The target is the Thoeris protein ThsB TIR-like domain-containing protein from bacteria.

Target sequence: MMRHCFYSFHYEADNWRAAKIRSIGAIHGAREAYDNGWEAVKNGSEQAIKNWIAAEMNGCSCAIVLIGSQTAGRKWINYEIEQAWNKGMGLVGVYIHGIIDRNNQTSTVGSNPFNGFNVDNVPLSNIVRTYDPAGYDSATRYATISQNLGRWVEEAIAIRKRY

Starting minibinder sequence: SKLKKIKKAIKKLAKKLIKKLKKILKKVDGDDDLDDGDIEEQSEVLQAGGQLYLFVGVWNPKKGTGVFLYVPIDANGRAL

Predicted structure:
Amino acid sequence: MMRHCFYSFHYEADNWRAAKIRSIGAIHGAREAYDNGWEAVKNGSEQAIKNWIAAEMNGCSCAIVLIGSQTAGRKWINYEIEQAWNKGMGLVGVYIHGIIDRNNQTSTVGSNPFNGFNVDNVPLSNIVRTYDPAGYDSATRYATISQNLGRWVEEAIAIRKRY
Amino acid sequence: SKLKKIKKAIKKLAKKLIKKLKKILKKVDGDDDLDDGDIEEQSEVLQAGGQLYLFVGVWNPKKGTGVFLYVPIDANGRAL
Repeated sequence: MMRHCFYSFHYEADNWRAAKIRSIGAIHGAREAYDNGWEAVKNGSEQAIKNWIAAEMNGCSCAIVLIGSQTAGRKWINYEIEQAWNKGMGLVGVYIHGIIDRNNQTSTVGSNPFNGFNVDNVPLSNIVRTYDPAGYDSATRYATISQNLGRWVEEAIAIRKRY
Repeated sequence: SKLKKIKKAIKKLAKKLIKKLKKILKKVDGDDDLDDGDIEEQSEVLQAGGQLYLFVGVWNPKKGTGVFLYVPIDANGRAL
């Protein structure tokens, strides 16, 4: 079963890593990585940003938060987490600090971005699963994500239905 | 050796694709004077869903714009 997913990530720090991961479910030949969707709206009003996020979430069954060193605590990532949960979407975190950026660099592990939320007095980080992909290098970690992401998304959707 | 031939095939394909992507990047940035030597590049063999891909990416560090391409390849490093 193919699920439409919304990807939440720190654009400036992680867009190259995120581009590699977002392609997993839709690799069908040549793609142009153009970073202009967020770039076109990021300097607009708060309402313009919220409208963009709503449009991007439309039709999505799950939100995938790609966790780098700078992901936790970011305003619009937090907004996306809140909106995804409130809309009844599945919600899951995947650590990407071990995927190389455009400069062939990994980064340090970041904090769990779900730590700052509660649902019915239970921390969201106890409900939403996060995955740190096994692997000895970027390519093997990418393969781990590719092999498991579908299962992780299905689990996230099932978990959300319990709340 | 067989591995050496496969690595050579992948390298040749990556070079061809990088050249194509640099032309696309110059169009995207609107800068025909952008020197090929100032464009950063990356290639990597990745696996998704049991399929091997050659990932190729280029970017302009001054503007932060980039273009990338995934090409499905066989076990011998040939484009599918």

All structures and binding effects described here are computed predictions, and none was measured by experiment.

What does L69V, on the binder's third strand, do to the starting design? It is predicted to be tolerated, with no clear gain, so the start is kept. V69 rests against target A30, but the start has no reliable docked position for comparison.

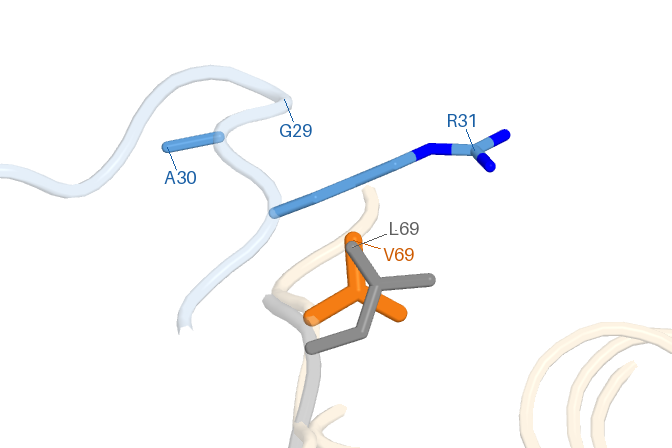
L69V is shown with the old side chain in gray, the new one in orange, and target G29, A30 and R31 in blue. The close-ups each come from a single predicted structure, whose polar contacts are dashed; some don't hold up in repeat predictions, and the text doesn't count them.

How does reversing a charge on the first strand, with E44K, compare? This variant is inferior by the score. Neither it nor the start docks convincingly, so contacts cannot say why.

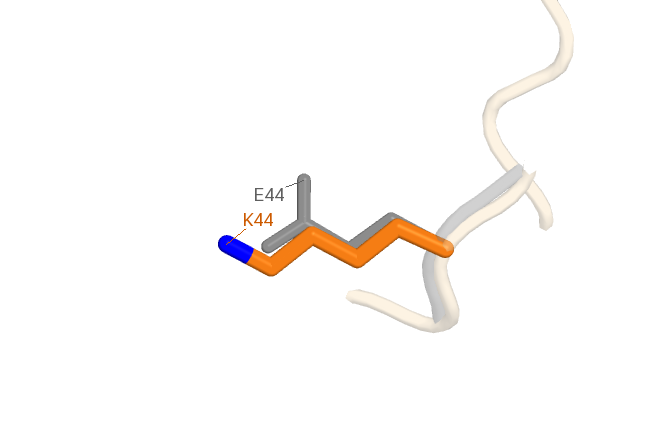
E44K is shown with the old binder laid onto the new pose and no target residue near enough to draw.

What about arginine at that position, E44R? It is predicted to be damaging. The binder's placement remains uncertain, although the two results suggest that positive charge is unwelcome here.

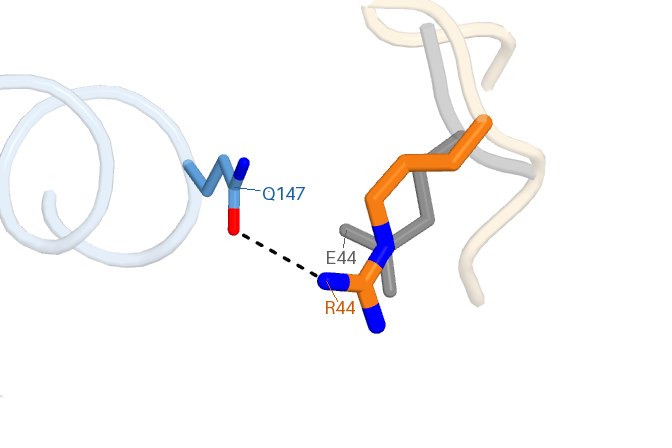
E44R appears near target Q147, with the old binder laid onto the new pose.

What follows from F55D, on the second strand? The variant is inferior to the start by the score. It trades an aromatic ring for a short acid, but there is no dependable pose to interpret.

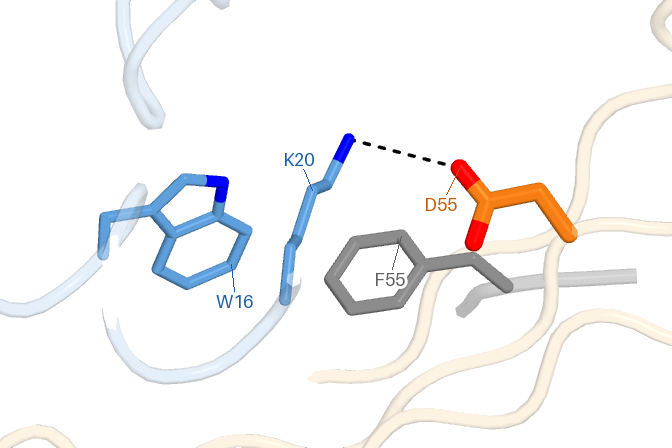
F55D is shown with target W16 and K20.

How does Q42M, on the first strand, fare? It is predicted to be advantageous, giving the best design so far. The binder now has a credible pose, with M42 against target W16, K20, D101 and R102. Flexible, nonpolar methionine probably suits the tryptophan ring and the neighboring side-chain carbons better than an amide does.

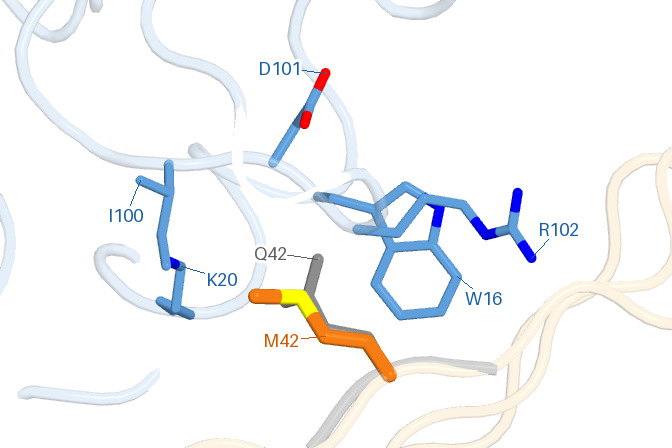
Q42M appears among target W16, K20, D101 and R102, with the old binder laid onto the new pose.

With M42 in place, what does F68Y do on the third strand? The mutation is predicted to be damaging. F68 touches target W16, A19 and D35 and forms a backbone hydrogen bond with target A33, whereas the tyrosine variant cannot be placed reliably. The added hydroxyl may be hard to accommodate there.

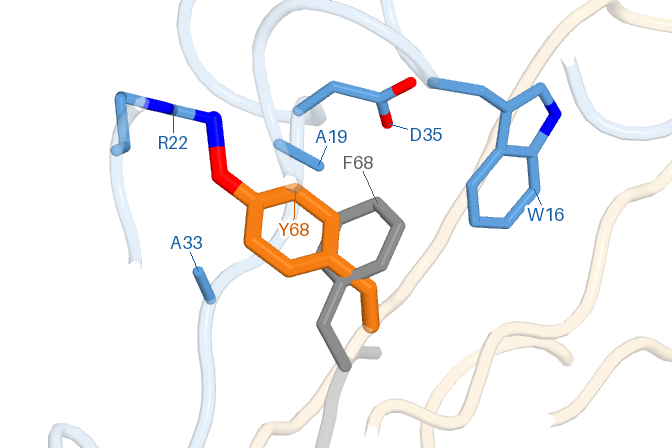
F68Y is shown with target W16, A19, A33 and D35.

What is the effect of Y70R, further along that strand? The variant is superior by the score and is carried forward. Y70 contacts target S23 and I27 and hydrogen-bonds to the target backbone at A19 and R31. R70 instead lies along target S23 and I24 and hydrogen-bonds to target Y142 and S146, plausibly because its long side chain can reach these polar partners. Elsewhere, binder I24, A48 and F55 gain packing contacts, while binder E44 and G49 lose interactions.

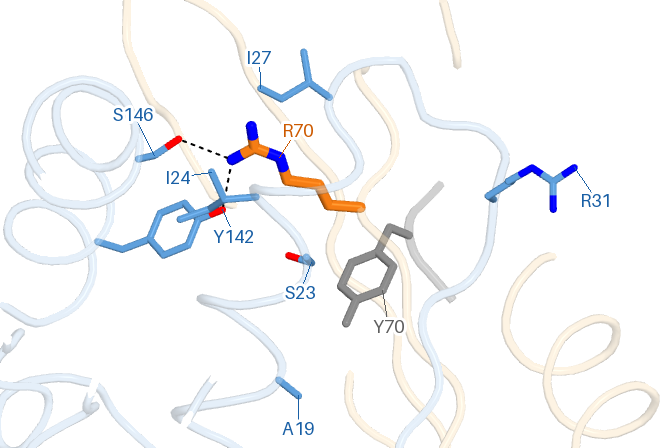
Y70R is shown with target A19, S23, I24, Y142 and S146.

How does a ring without a hydroxyl, R70F, compare? It is predicted to be damaging, so arginine stays. F70 touches target K20, S23 and I27 but cannot make the hydrogen bonds to target Y142 and S146, supporting the idea that these matter. Binder I24 also loses packing, and binder E41 its backbone hydrogen bond to target R102.

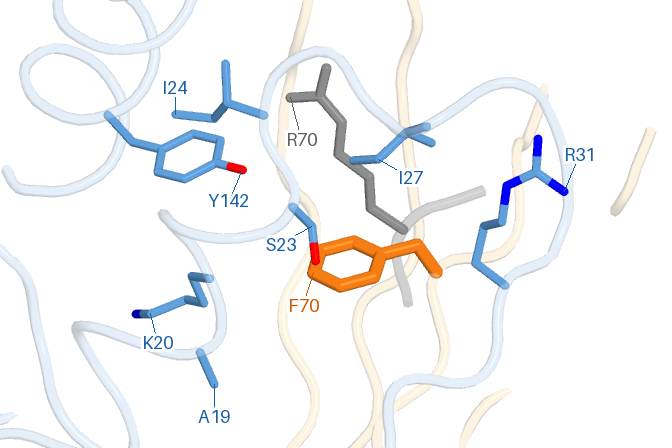
R70F is shown with target K20, S23, I24, I27 and Y142.

What happens when M42Q and F55H come together? The pair is inferior by the score and is dropped. Q42 retains only target W16 from methionine's partners. H55 hydrogen-bonds to target S23 and still touches target K20, but leaves target W16 and A19. Binder E41 again loses its bond to target R102. Reduced nonpolar packing is a likely cause, though the blame cannot be divided between the mutations.

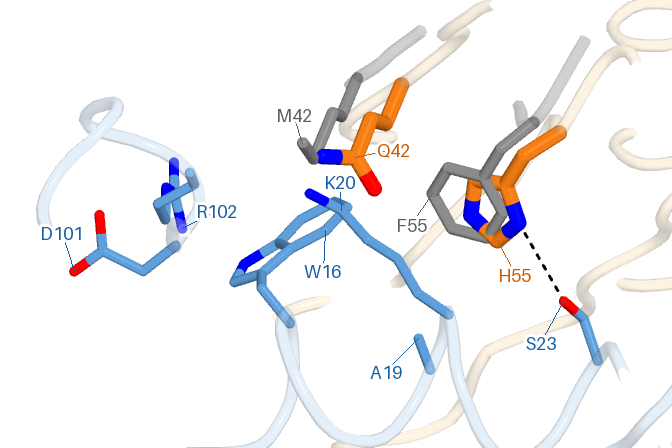
M42Q and F55H appear with target W16, A19, K20, S23, D101 and R102.

What does W59K do on the second strand? It is predicted to be advantageous and joins the best design so far. W59 lies against target Y11, N15, W16 and D35. K59 still touches target N15 and W16, and adds hydrogen bonds to the side chain and backbone of N15 and a salt bridge with target D35. This polar patch seems to prefer a charged donor to a bulky ring.

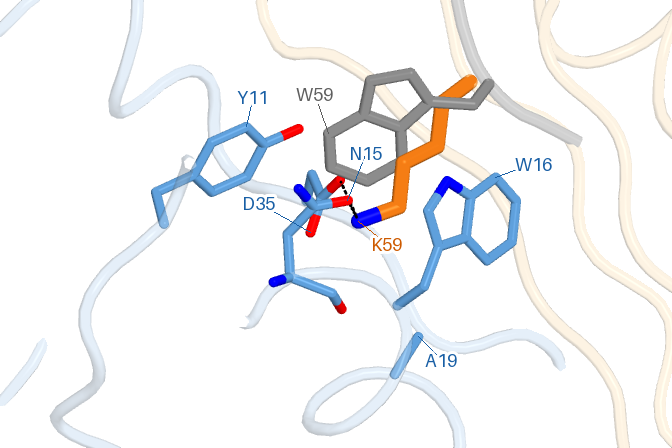
W59K is shown with target Y11, N15, W16 and D35.

How does a smaller side chain, F68V, fare? By the score it is inferior. F68 now spans target A19, R22, A33, Y34 and D35, while valine reaches only target S23 and loses the backbone pairing with A33. Binder E44 and K59 also lose interactions. Taken with F68Y, this suggests a site suited to a plain aromatic ring.

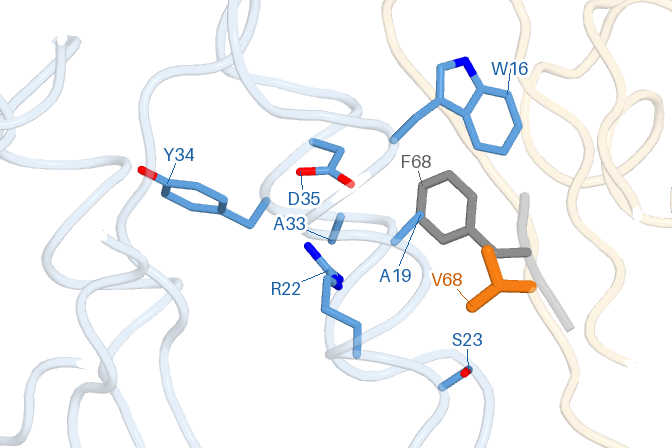
F68V is shown with target A19, R22, S23, A33, Y34 and D35.

What comes of combining K59R with V67A on the neighboring strand? The variant is superior by the score, and both mutations are kept. R59 adds packing and a hydrogen bond with target Y11 and still bonds to target N15, but gives up the bond to that residue's backbone and the salt bridge. A67 stays on target Y34 and leaves target E32, while binder F55 and F68 shed some packing. Neither mutation can be credited alone.

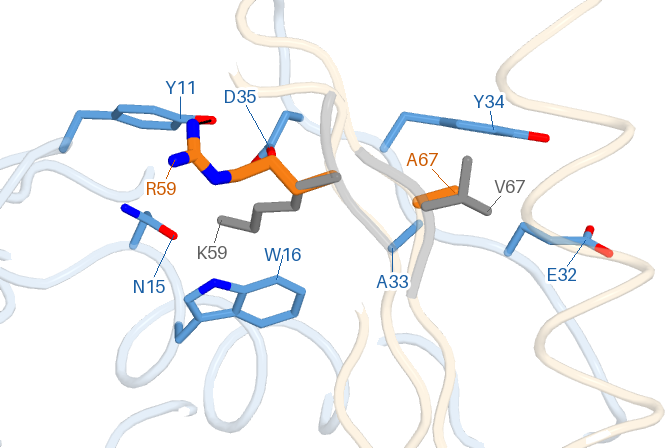
K59R and V67A appear with target Y11, N15, W16, E32, Y34 and D35.

What does adding a hydroxyl through F55Y do? It is predicted to be damaging. Either ring touches target A19, K20 and S23, so local contacts do not explain the result. The cost may lie elsewhere, as binder E40 loses its hydrogen bond to target W16 and binder L69 leaves target E32.

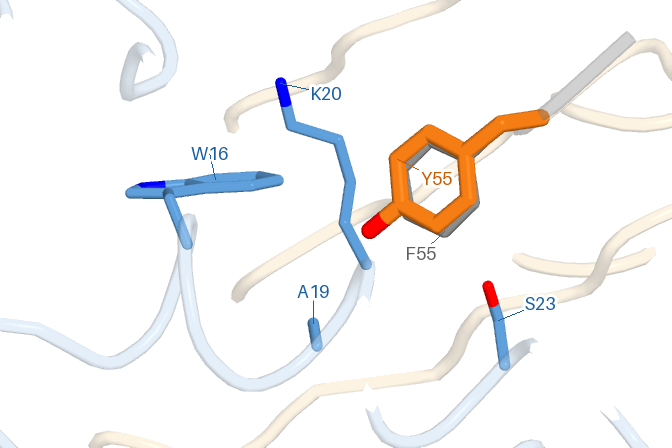
F55Y is shown with target W16, A19, K20 and S23.

How does L21A, in the binder's helix, compare? This variant is far inferior by the score. L21 only grazes target E32, and alanine makes no consistent contact. Binder A67 leaves target Y34 as binder F68 gains it, and binder R59 forms a salt bridge with target D35. These shifts hardly explain so large a drop, and leucine may instead support the binder's own fold.

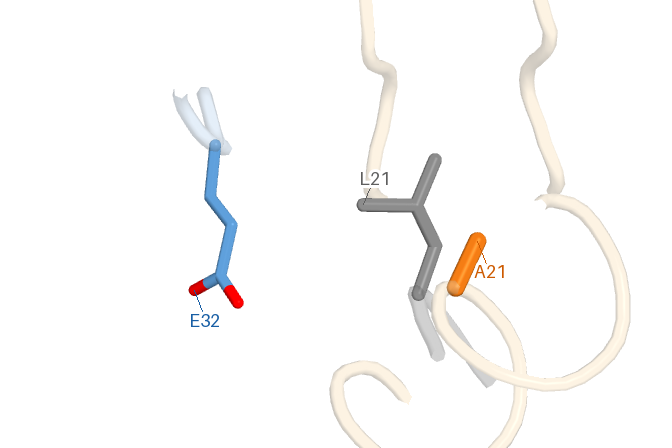
L21A is shown with target E32.

What happens when G66K adds a side chain to the third strand? It is predicted to be tolerated, leaving the best design so far unchanged. K66 keeps glycine's backbone pairing with target D35, touches target N15 and A19, and hydrogen-bonds to N15. The binder's helix gains contacts too. Losses may offset these gains, since binder R59 gives up packing on target Y11 and its bond to target N15, and binder E44 leaves target I100.

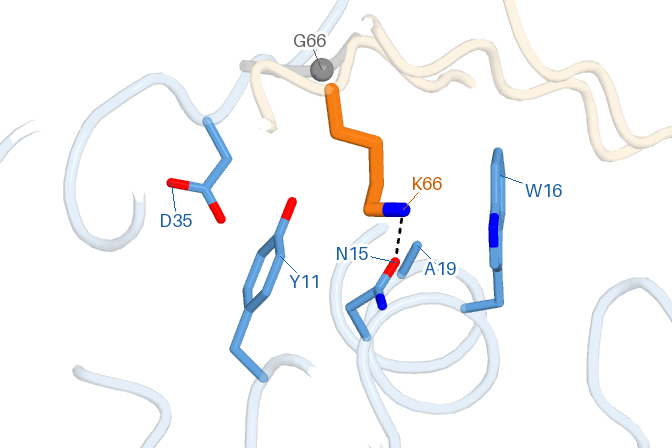
G66K is shown with target Y11, N15, A19 and D35.

And what of methionine there, G66M? It is predicted to be advantageous and is kept. M66 preserves the backbone pairing and lies against target Y11, N15 and W16, while binder V28 gains target Y34. Binder R59 and E44 lose the same contacts as with lysine, so the difference plausibly comes from methionine's nonpolar fit against the aromatic rings.

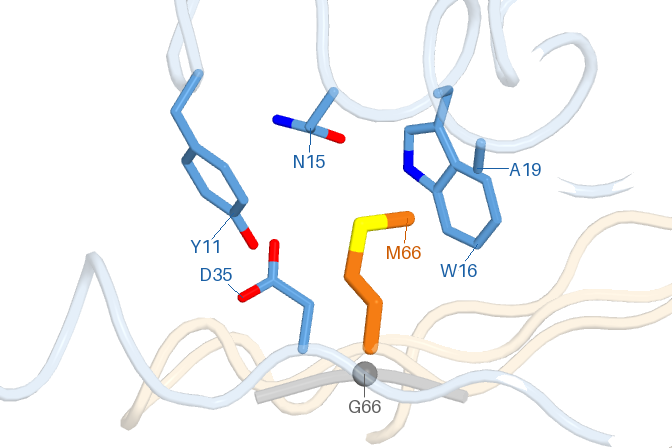
G66M is shown with target Y11, N15, W16 and D35.

The best design overall carries Q42M, W59R, G66M, V67A and Y70R. It is far superior to the start by the score, and its interface is predicted with confidence.

Final sequence: SKLKKIKKAIKKLAKKLIKKLKKILKKVDGDDDLDDGDIEEMSEVLQAGGQLYLFVGVRNPKKGTMAFLRVPIDANGRAL

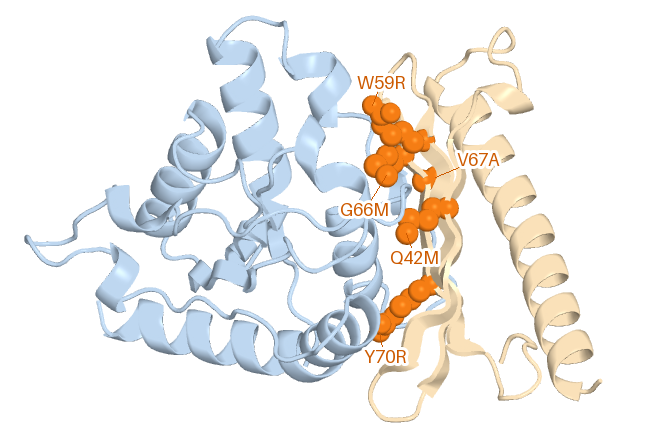
The final complex shows the target in pale blue and the binder in pale orange, with side chains that differ from the start as orange spheres.

The predictions favor a binder whose third strand pairs with the target backbone at D35 and A33, through positions 66 and 68. Around that pairing they favor nonpolar packing, with methionines at binder positions 42 and 66 against target W16, and phenylalanines at 55 and 68 over target A19 and S23. Long, positively charged donors suit the polar sites, with binder R70 reaching target Y142 and S146, and lysine or arginine at 59 near target Y11 and N15. Binder E44, which ends in a salt bridge with target K20, is worth keeping, as is binder L21 despite its scant contact.

The predictions disfavor positive charge at binder position 44, glutamine at 42, polar replacements for either phenylalanine, even tyrosine, an aromatic ring in place of R70, and smaller side chains at 68 or, above all, 21.